The target is an AsnC family protein from Macrococcus.

Target sequence: MLMEHTDLEIIRMLKQDSRLTNKEIGEKVHMSGQAVGNRINHLIERGDVSQITIKKGYEDTQYIGVFLNGSFYSQIESLVMEYDEIEEFQKVSARARYILKSHFDKDGLKEFIQLLSKYSRYTVEVVI

Starting minibinder sequence: MVELRIVLDSDTKLTITVEYEEDGEIVENTATFIYDPDNAEKALEYILAMLDVKLDEMADAIEAGEELRVRFERN

All structures and outcomes here are computed predictions rather than measurements, and real binding may differ.

We begin with p.Thr32Val and p.Glu57Ser. In the binder's third strand, Thr32 pairs its backbone with target Val124 and Val126 and rests against Glu125. In its first helix, Glu57 touches and hydrogen-bonds to target Tyr122. Is it true, as a colleague thinks, that this variant binds more poorly than the starting design, our reference?

Yes, predicted binding is weaker, and both changes are dropped. Val32 keeps the threonine's contacts, but Ser57 has no lasting partner, and binder Tyr46 loses a hydrogen bond to the backbone of target Lys106. Serine is probably too short to reach Tyr122, though either change could contribute.

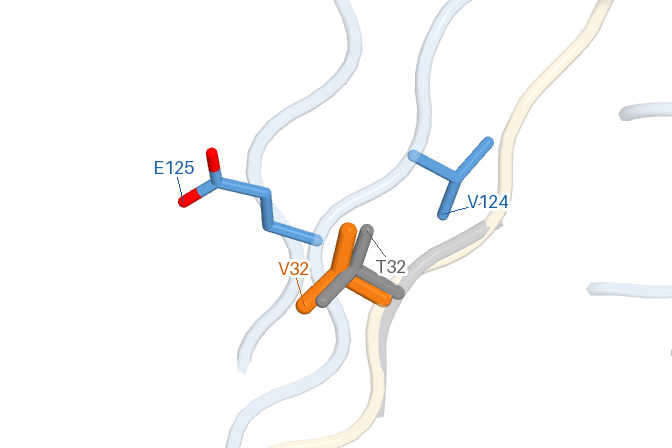
The change p.Thr32Val, with the old side chain in gray, the new in orange, and target Val124 and Glu125 in blue. These views use one predicted model apiece and draw its polar contacts as dashes; the text goes by what most predictions agree on, which may be fewer bonds.

Next come p.Ile34Lys and p.Tyr46Val. Binder Ile34 pairs its backbone with target Val126 and Ile128. From the helix, Tyr46 nestles among target Asp60, Asp105, Lys106, Leu109, Val126 and Ile128, hydrogen-bonding to Asp60 and the backbones of Phe104 and Lys106. Where does this variant land relative to the reference?

Far below it in the prediction, with no reliable placement on the target. Valine plausibly cannot replace the ring's bulk or its hydroxyl, although Lys34 may also cost something.

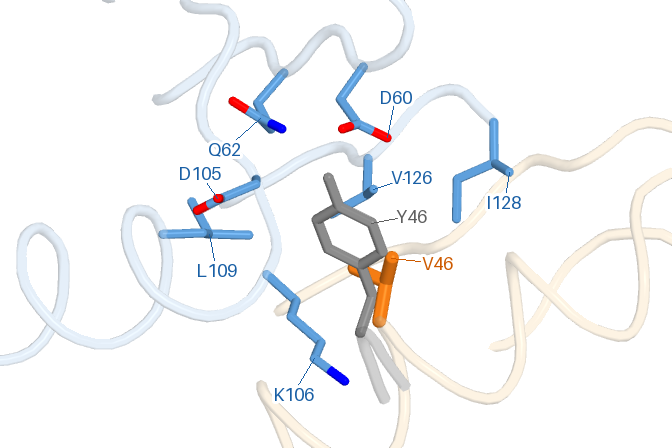
The change p.Tyr46Val among target Asp60, Lys106, Leu109, Val126 and Ile128.

Now take p.Tyr35Lys with p.Tyr46Glu. Binder Tyr35, at the end of the third strand, leans on target Ile128, while Tyr46 occupies the pocket beside target Asp60. Would you call this better, worse or a tie?

Much worse, as modelled, and no convincing complex forms. Two aromatic rings give way to charges, and glutamate could be repelled by Asp60, but this step cannot apportion the damage.

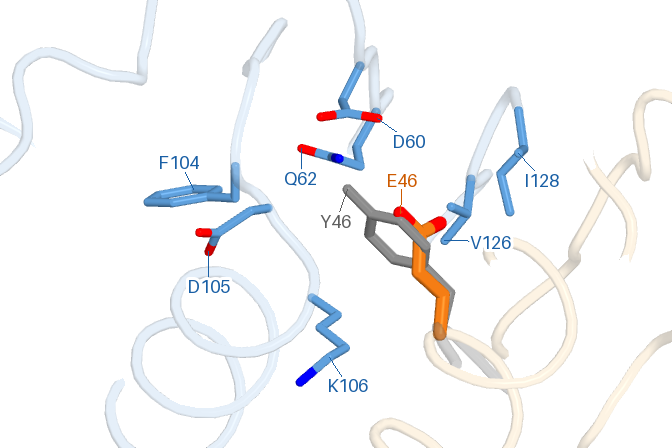
The change p.Tyr46Glu, overlaid on the earlier design's pose, near target Asp60, Lys106, Val126 and Ile128.

Consider p.Asn29Ile alone. Asn29, in the binder's third strand, lies against target Tyr122 and hydrogen-bonds to its backbone. Would you agree with someone who expects poorer binding than the reference?

You should, since predicted binding falls sharply and the binder's position becomes uncertain. Isoleucine's side chain cannot form hydrogen bonds, which suggests that a polar link helps fasten this end of the strand.

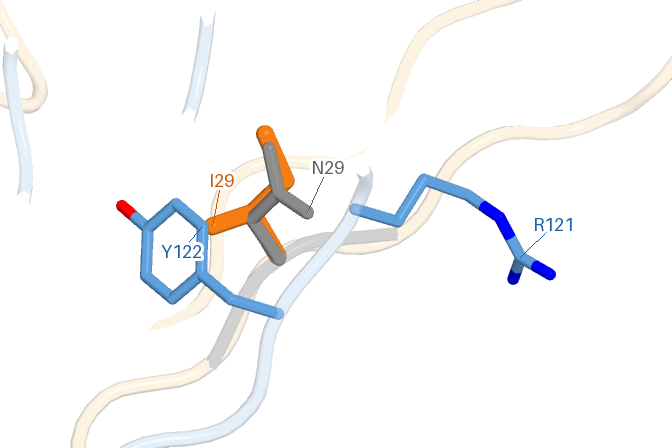
The change p.Asn29Ile, superimposed on the earlier design's pose, beside target Arg121 and Tyr122.

This step combines p.Ile34Tyr and p.Glu57Leu. Binder Ile34 meets target Val126 and Ile128 through its backbone, and Glu57 hydrogen-bonds to target Tyr122. Where would you place the pair against the reference?

It is predicted to fall far below, so the starting design stands. No trustworthy arrangement emerges to inspect. Leucine cannot make glutamate's hydrogen bond, which is one possible cause, but the changes are not separated.

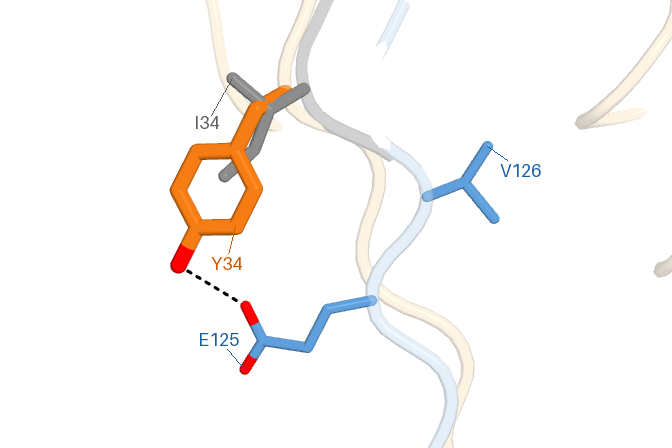
The change p.Ile34Tyr near target Glu125 and Val126.

Suppose p.Ile34Tyr comes with p.Glu28Ile instead. In the binder's third strand, Glu28 only grazes target Arg121 and Tyr122, while Ile34 makes the backbone pairing just described. Better, worse or level?

Better, by prediction, and both changes enter the reference. Tyr34 keeps the pairing and adds packing and a hydrogen bond with target Glu125, which binder Thr32 stops resting against. Ile28 still makes little contact, though its branched side chain may favor a strand. Neither change earns sole credit, but Tyr34 is evidently acceptable here, casting suspicion on Leu57 in the previous step.

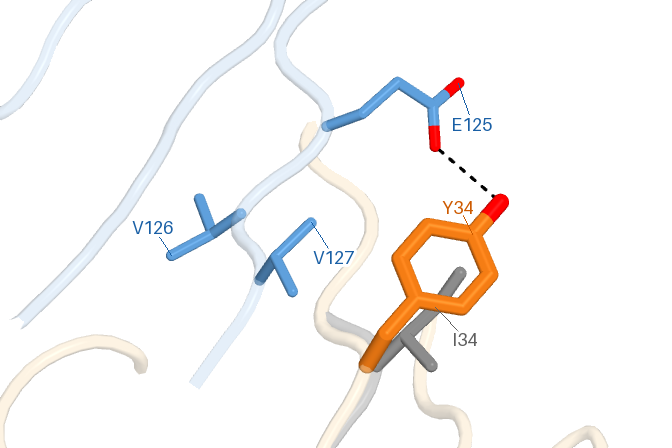
The change p.Ile34Tyr alongside target Glu125, Val126 and Val127.

With p.Asn29Val we return to the binder residue that touches target Tyr122 and bonds to its backbone. A colleague expects weaker binding than the new reference. Do you?

The prediction agrees, by a wide margin, and offers no dependable complex. Valine, like isoleucine, suits strands but has no polar group, so the missing hydrogen bond is again a likely cause.

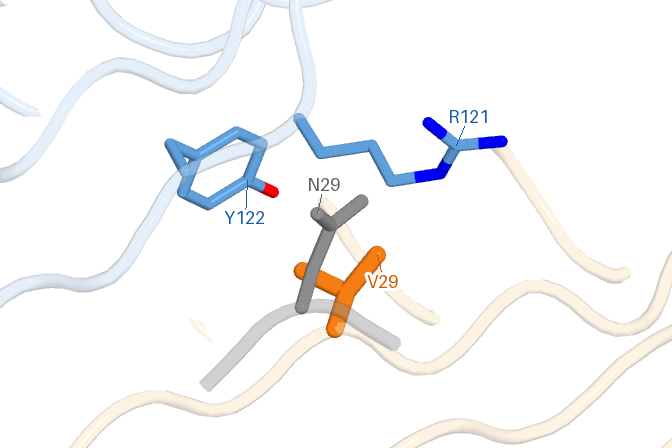
The change p.Asn29Val beside target Arg121 and Tyr122.

Now p.Tyr46Lys replaces the binder ring that sits between target Asp60, Lys106, Leu109 and Ile128. Does it land above, below or level with the reference?

Far below, as computed, without a settled binding position. Lysine might seem a natural partner for Asp60, but a flexible, charged chain probably substitutes poorly for a flat ring against nonpolar neighbors. Here the loss belongs to position 46 alone.

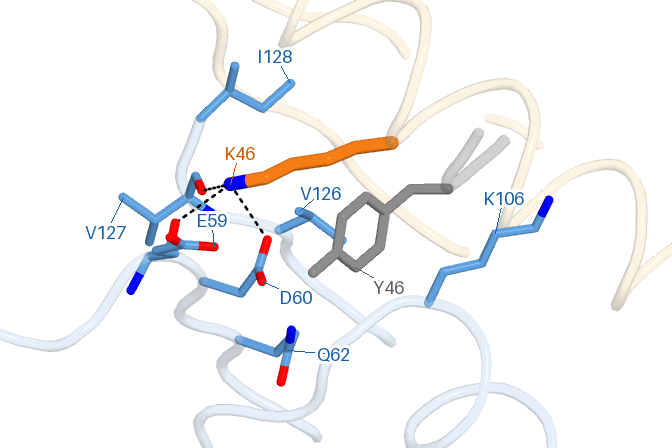
The change p.Tyr46Lys among target Glu59, Asp60, Lys106, Val126 and Ile128.

The changes p.Leu68Pro and p.Phe72Val lie in the binder's fourth strand, where neither original residue keeps contact with the target. Which is it: better, worse or a tie?

Better in the model, and both are carried forward. Neither new residue engages the target. Elsewhere, binder Met50 gains packing with target Lys110, and binder Lys54 with target Tyr122. Meanwhile, binder Tyr34 loses its hydrogen bond to target Glu125, and binder Val53 leaves target Ile113. The fold may settle differently, but these contacts do not clearly explain the gain.

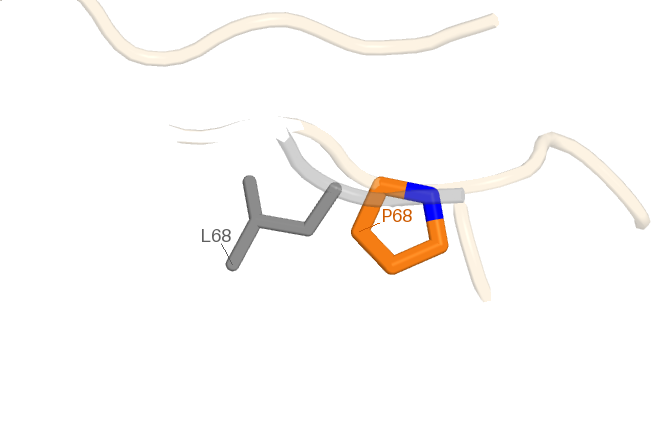
The change p.Leu68Pro, with no target residue near enough to draw.

Take p.Lys54Met, in the binder's helix. Lys54 now both presses against target Tyr122 and hydrogen-bonds to it. Is it true, as a colleague suspects, that replacing it weakens binding?

No, predicted binding is stronger, and Met54 joins the reference. It merely brushes Tyr122, while binder Met50 trades its contact with target Lys110 for one with that ring, and binder Asp56 loses its hydrogen bond to target Gln114. Perhaps removing a charge gives Tyr122 a more comfortable nonpolar setting, worth more than the bonds surrendered.

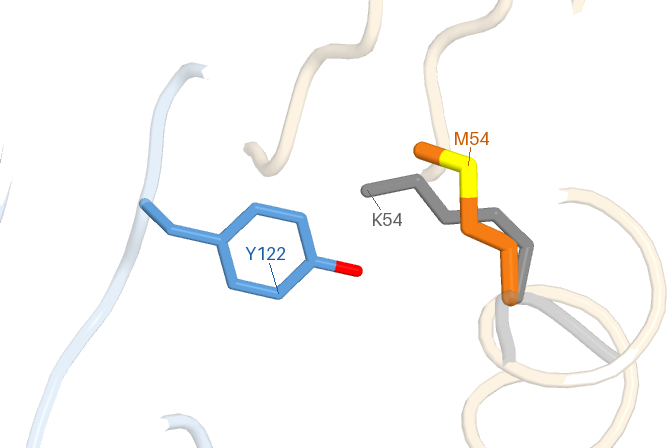
The change p.Lys54Met next to target Tyr122.

In the same helix, p.Glu41Gly removes a side chain that has no consistent target partner. Where does this leave us relative to the reference?

About on par in predicted binding, so the change is not kept. Gly41 also stays clear of the target. Glycine often destabilizes helices, but no such cost is apparent here.

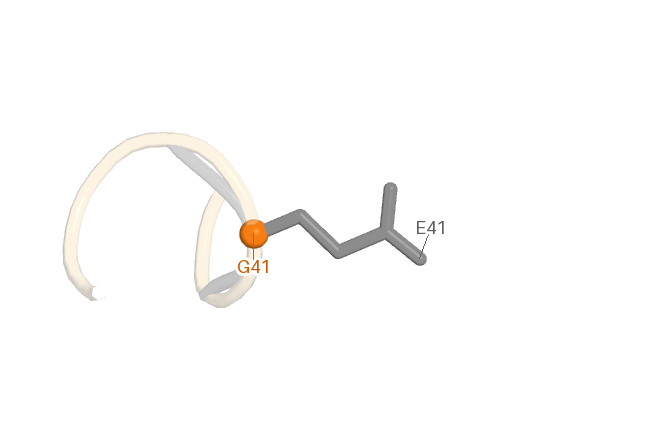
The change p.Glu41Gly, with no target residue within drawing range.

Now pair p.Ala43Gln with p.Glu45Asp. In the binder's helix, Ala43 scarcely reaches target Ile128, and Glu45 lies along target Lys106. What is your verdict: better, worse or tied?

The computed result is far worse. Both new residues keep those contacts, and hydrogen bonds appear from binder Lys42 to the backbone of target Glu59 and from binder Asp56 to target Gln114. However, binder Tyr34 loses its packing with target Glu125 and its backbone bonds to Val126 and Ile128. The larger glutamine might pry that strand end loose, though Asp45 cannot be excluded.

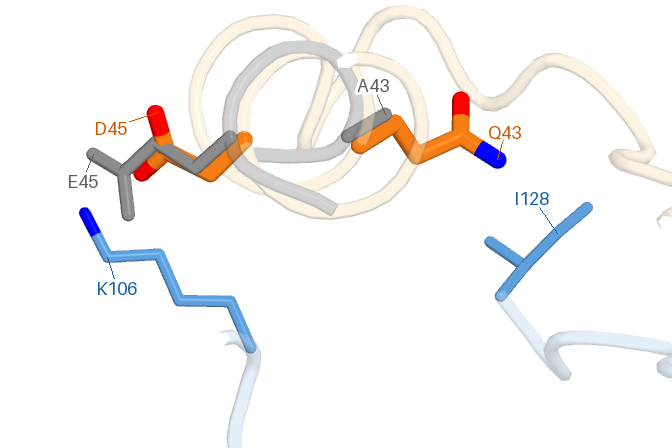
The changes p.Glu45Asp and p.Ala43Gln with target Lys106 and Ile128.

Consider p.Tyr46Trp with p.Glu57Ile. Binder Tyr46 fills its pocket and hydrogen-bonds to target Asp60 and the Phe104 backbone, while Glu57 bonds to target Tyr122. Would you side with a colleague who expects poorer binding than the reference?

The prediction does, and the reference stays. Trp46 touches the same neighbors but makes neither hydrogen bond. Ile57 hardly meets Tyr122, and binder Met50 loses its contact with that ring. Nonpolar bulk seems unable to repay the lost polar links, although the two costs cannot be separated.

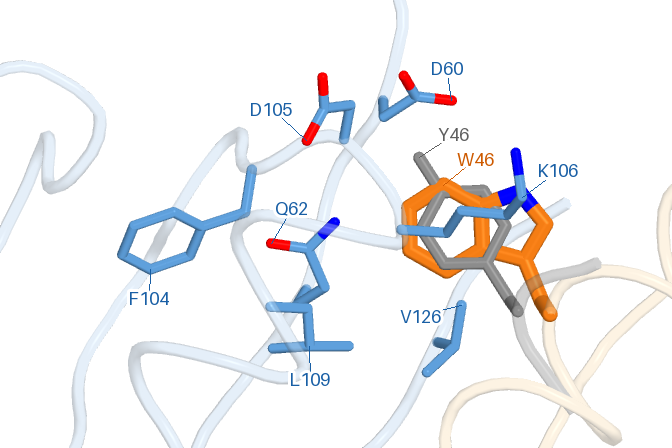
The change p.Tyr46Trp among target Asp60, Phe104, Lys106, Leu109 and Val126.

Further along the binder's helix, p.Glu63Lys reverses the charge of a residue with no stable target contact. Where does it fall against the reference?

Roughly level, as modelled, and Glu63 is retained. Lys63 finds no partner either, so this charge is probably too remote to matter.

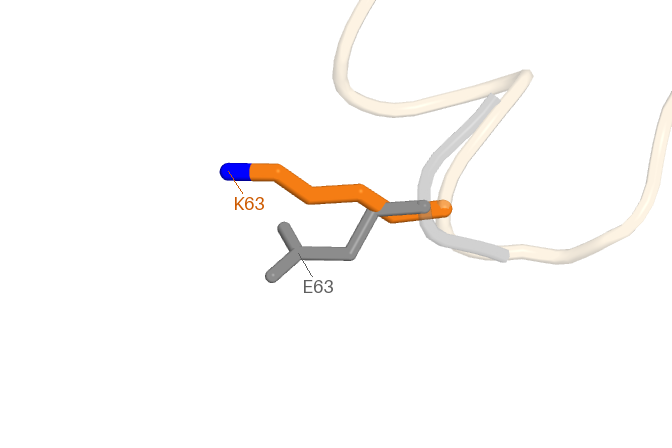
The change p.Glu63Lys, too far from the target for any of its residues to appear.

Here are p.Ala43Pro and p.Glu57Ile. Binder Ala43 just skims target Ile128, while Glu57 holds target Tyr122 by packing and a hydrogen bond. Better, worse or even?

Far worse, the prediction says. Pro43 does settle against Ile128, but Ile57 makes no sustained target contact. Proline may strain the helix while isoleucine forfeits the bond to Tyr122, and both could contribute.

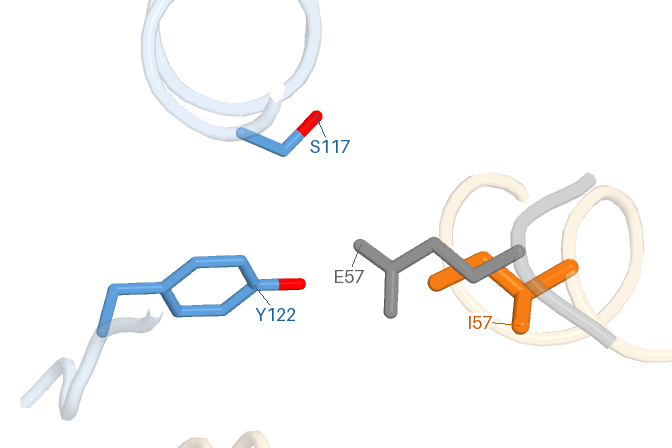
The change p.Glu57Ile near target Ser117 and Tyr122.

Back in the binder's third strand, take p.Asn29Gln and p.Phe33Ser. Asn29 bonds to the backbone of target Tyr122, and Phe33 covers target Val126. Is it fair to expect weaker binding than the reference?

Yes, it is predicted to be much weaker. Gln29 preserves the hydrogen bond and touches target Arg121 and Tyr122, but Ser33 only grazes Val126 and Ile128. Binder Thr30 loses its backbone bond to Tyr122, and binder Tyr35 leaves Ile128. New contacts, binder Asn39 with Ile128 and binder Glu57 with target Ser117, do not compensate. The longer amide may displace the strand, or the missing ring may leave it unsupported.

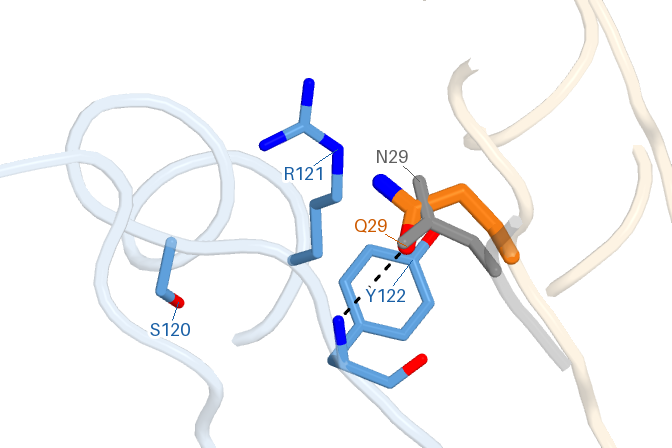
The change p.Asn29Gln beside target Ser120, Arg121 and Tyr122.

Now consider p.Phe33Tyr and p.Tyr35Gln. These binder rings rest on target Val126 and Ile128, respectively. Where does this variant stand beside the reference?

Far below it in predicted binding. Tyr33 still meets Val126, but Gln35 disengages, and binder Tyr34 loses its backbone pairing and its contact with target Glu125. Binder Asn29 and Asn39 gain contacts with target Arg121 and Ile128, respectively. The strand's end seems to peel away, whether from the lost ring at 35 or the added hydroxyl at 33.

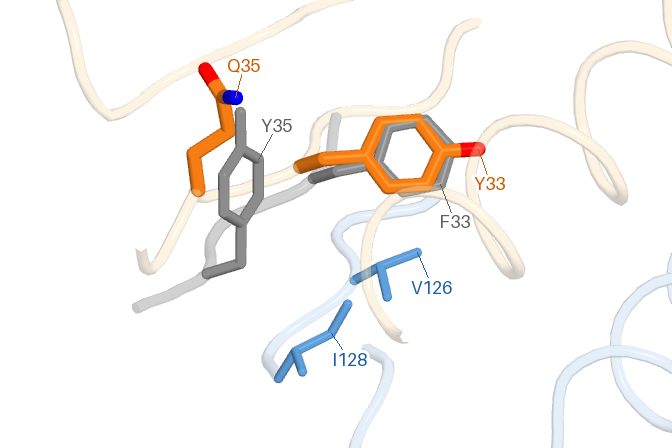
The changes p.Phe33Tyr and p.Tyr35Gln with target Val126 and Ile128.

The best design therefore carries p.Glu28Ile, p.Ile34Tyr, p.Lys54Met, p.Leu68Pro and p.Phe72Val. It is predicted to bind far better than the starting design, with a confidently modelled interface.

Final sequence: MVELRIVLDSDTKLTITVEYEEDGEIVINTATFYYDPDNAEKALEYILAMLDVMLDEMADAIEAGEEPRVRVERN

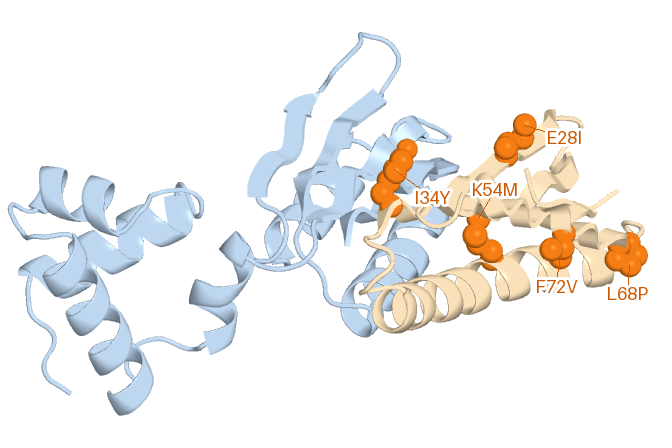
The whole final complex, with the target in pale blue, the binder in pale orange, and side chains that differ from the start as orange spheres.

So what does this target want? The predictions favor a binder strand whose positions 30, 32 and 34 pair with the backbone of target Tyr122, Val124, Val126 and Ile128. They favor the short, polar asparagine at binder position 29, and aromatic rings at 33, 34 and 35 against target Val126, Glu125 and Ile128, though the evidence for those rings comes from paired changes.

On the binder's helix, they favor tyrosine at 46, supplying both a ring and hydrogen bonds. Around target Tyr122, they favor methionine over lysine at binder position 54, beside the nonpolar Met50, and probably glutamate at 57, since every pair of changes that removes it fares worse. Binder positions 41 and 63 tolerate the changes tried. The predictions argue against branched nonpolar residues at 29, small or charged ones at 46, and, more tentatively, glutamine or proline at 43 and anything that loosens the strand pairing.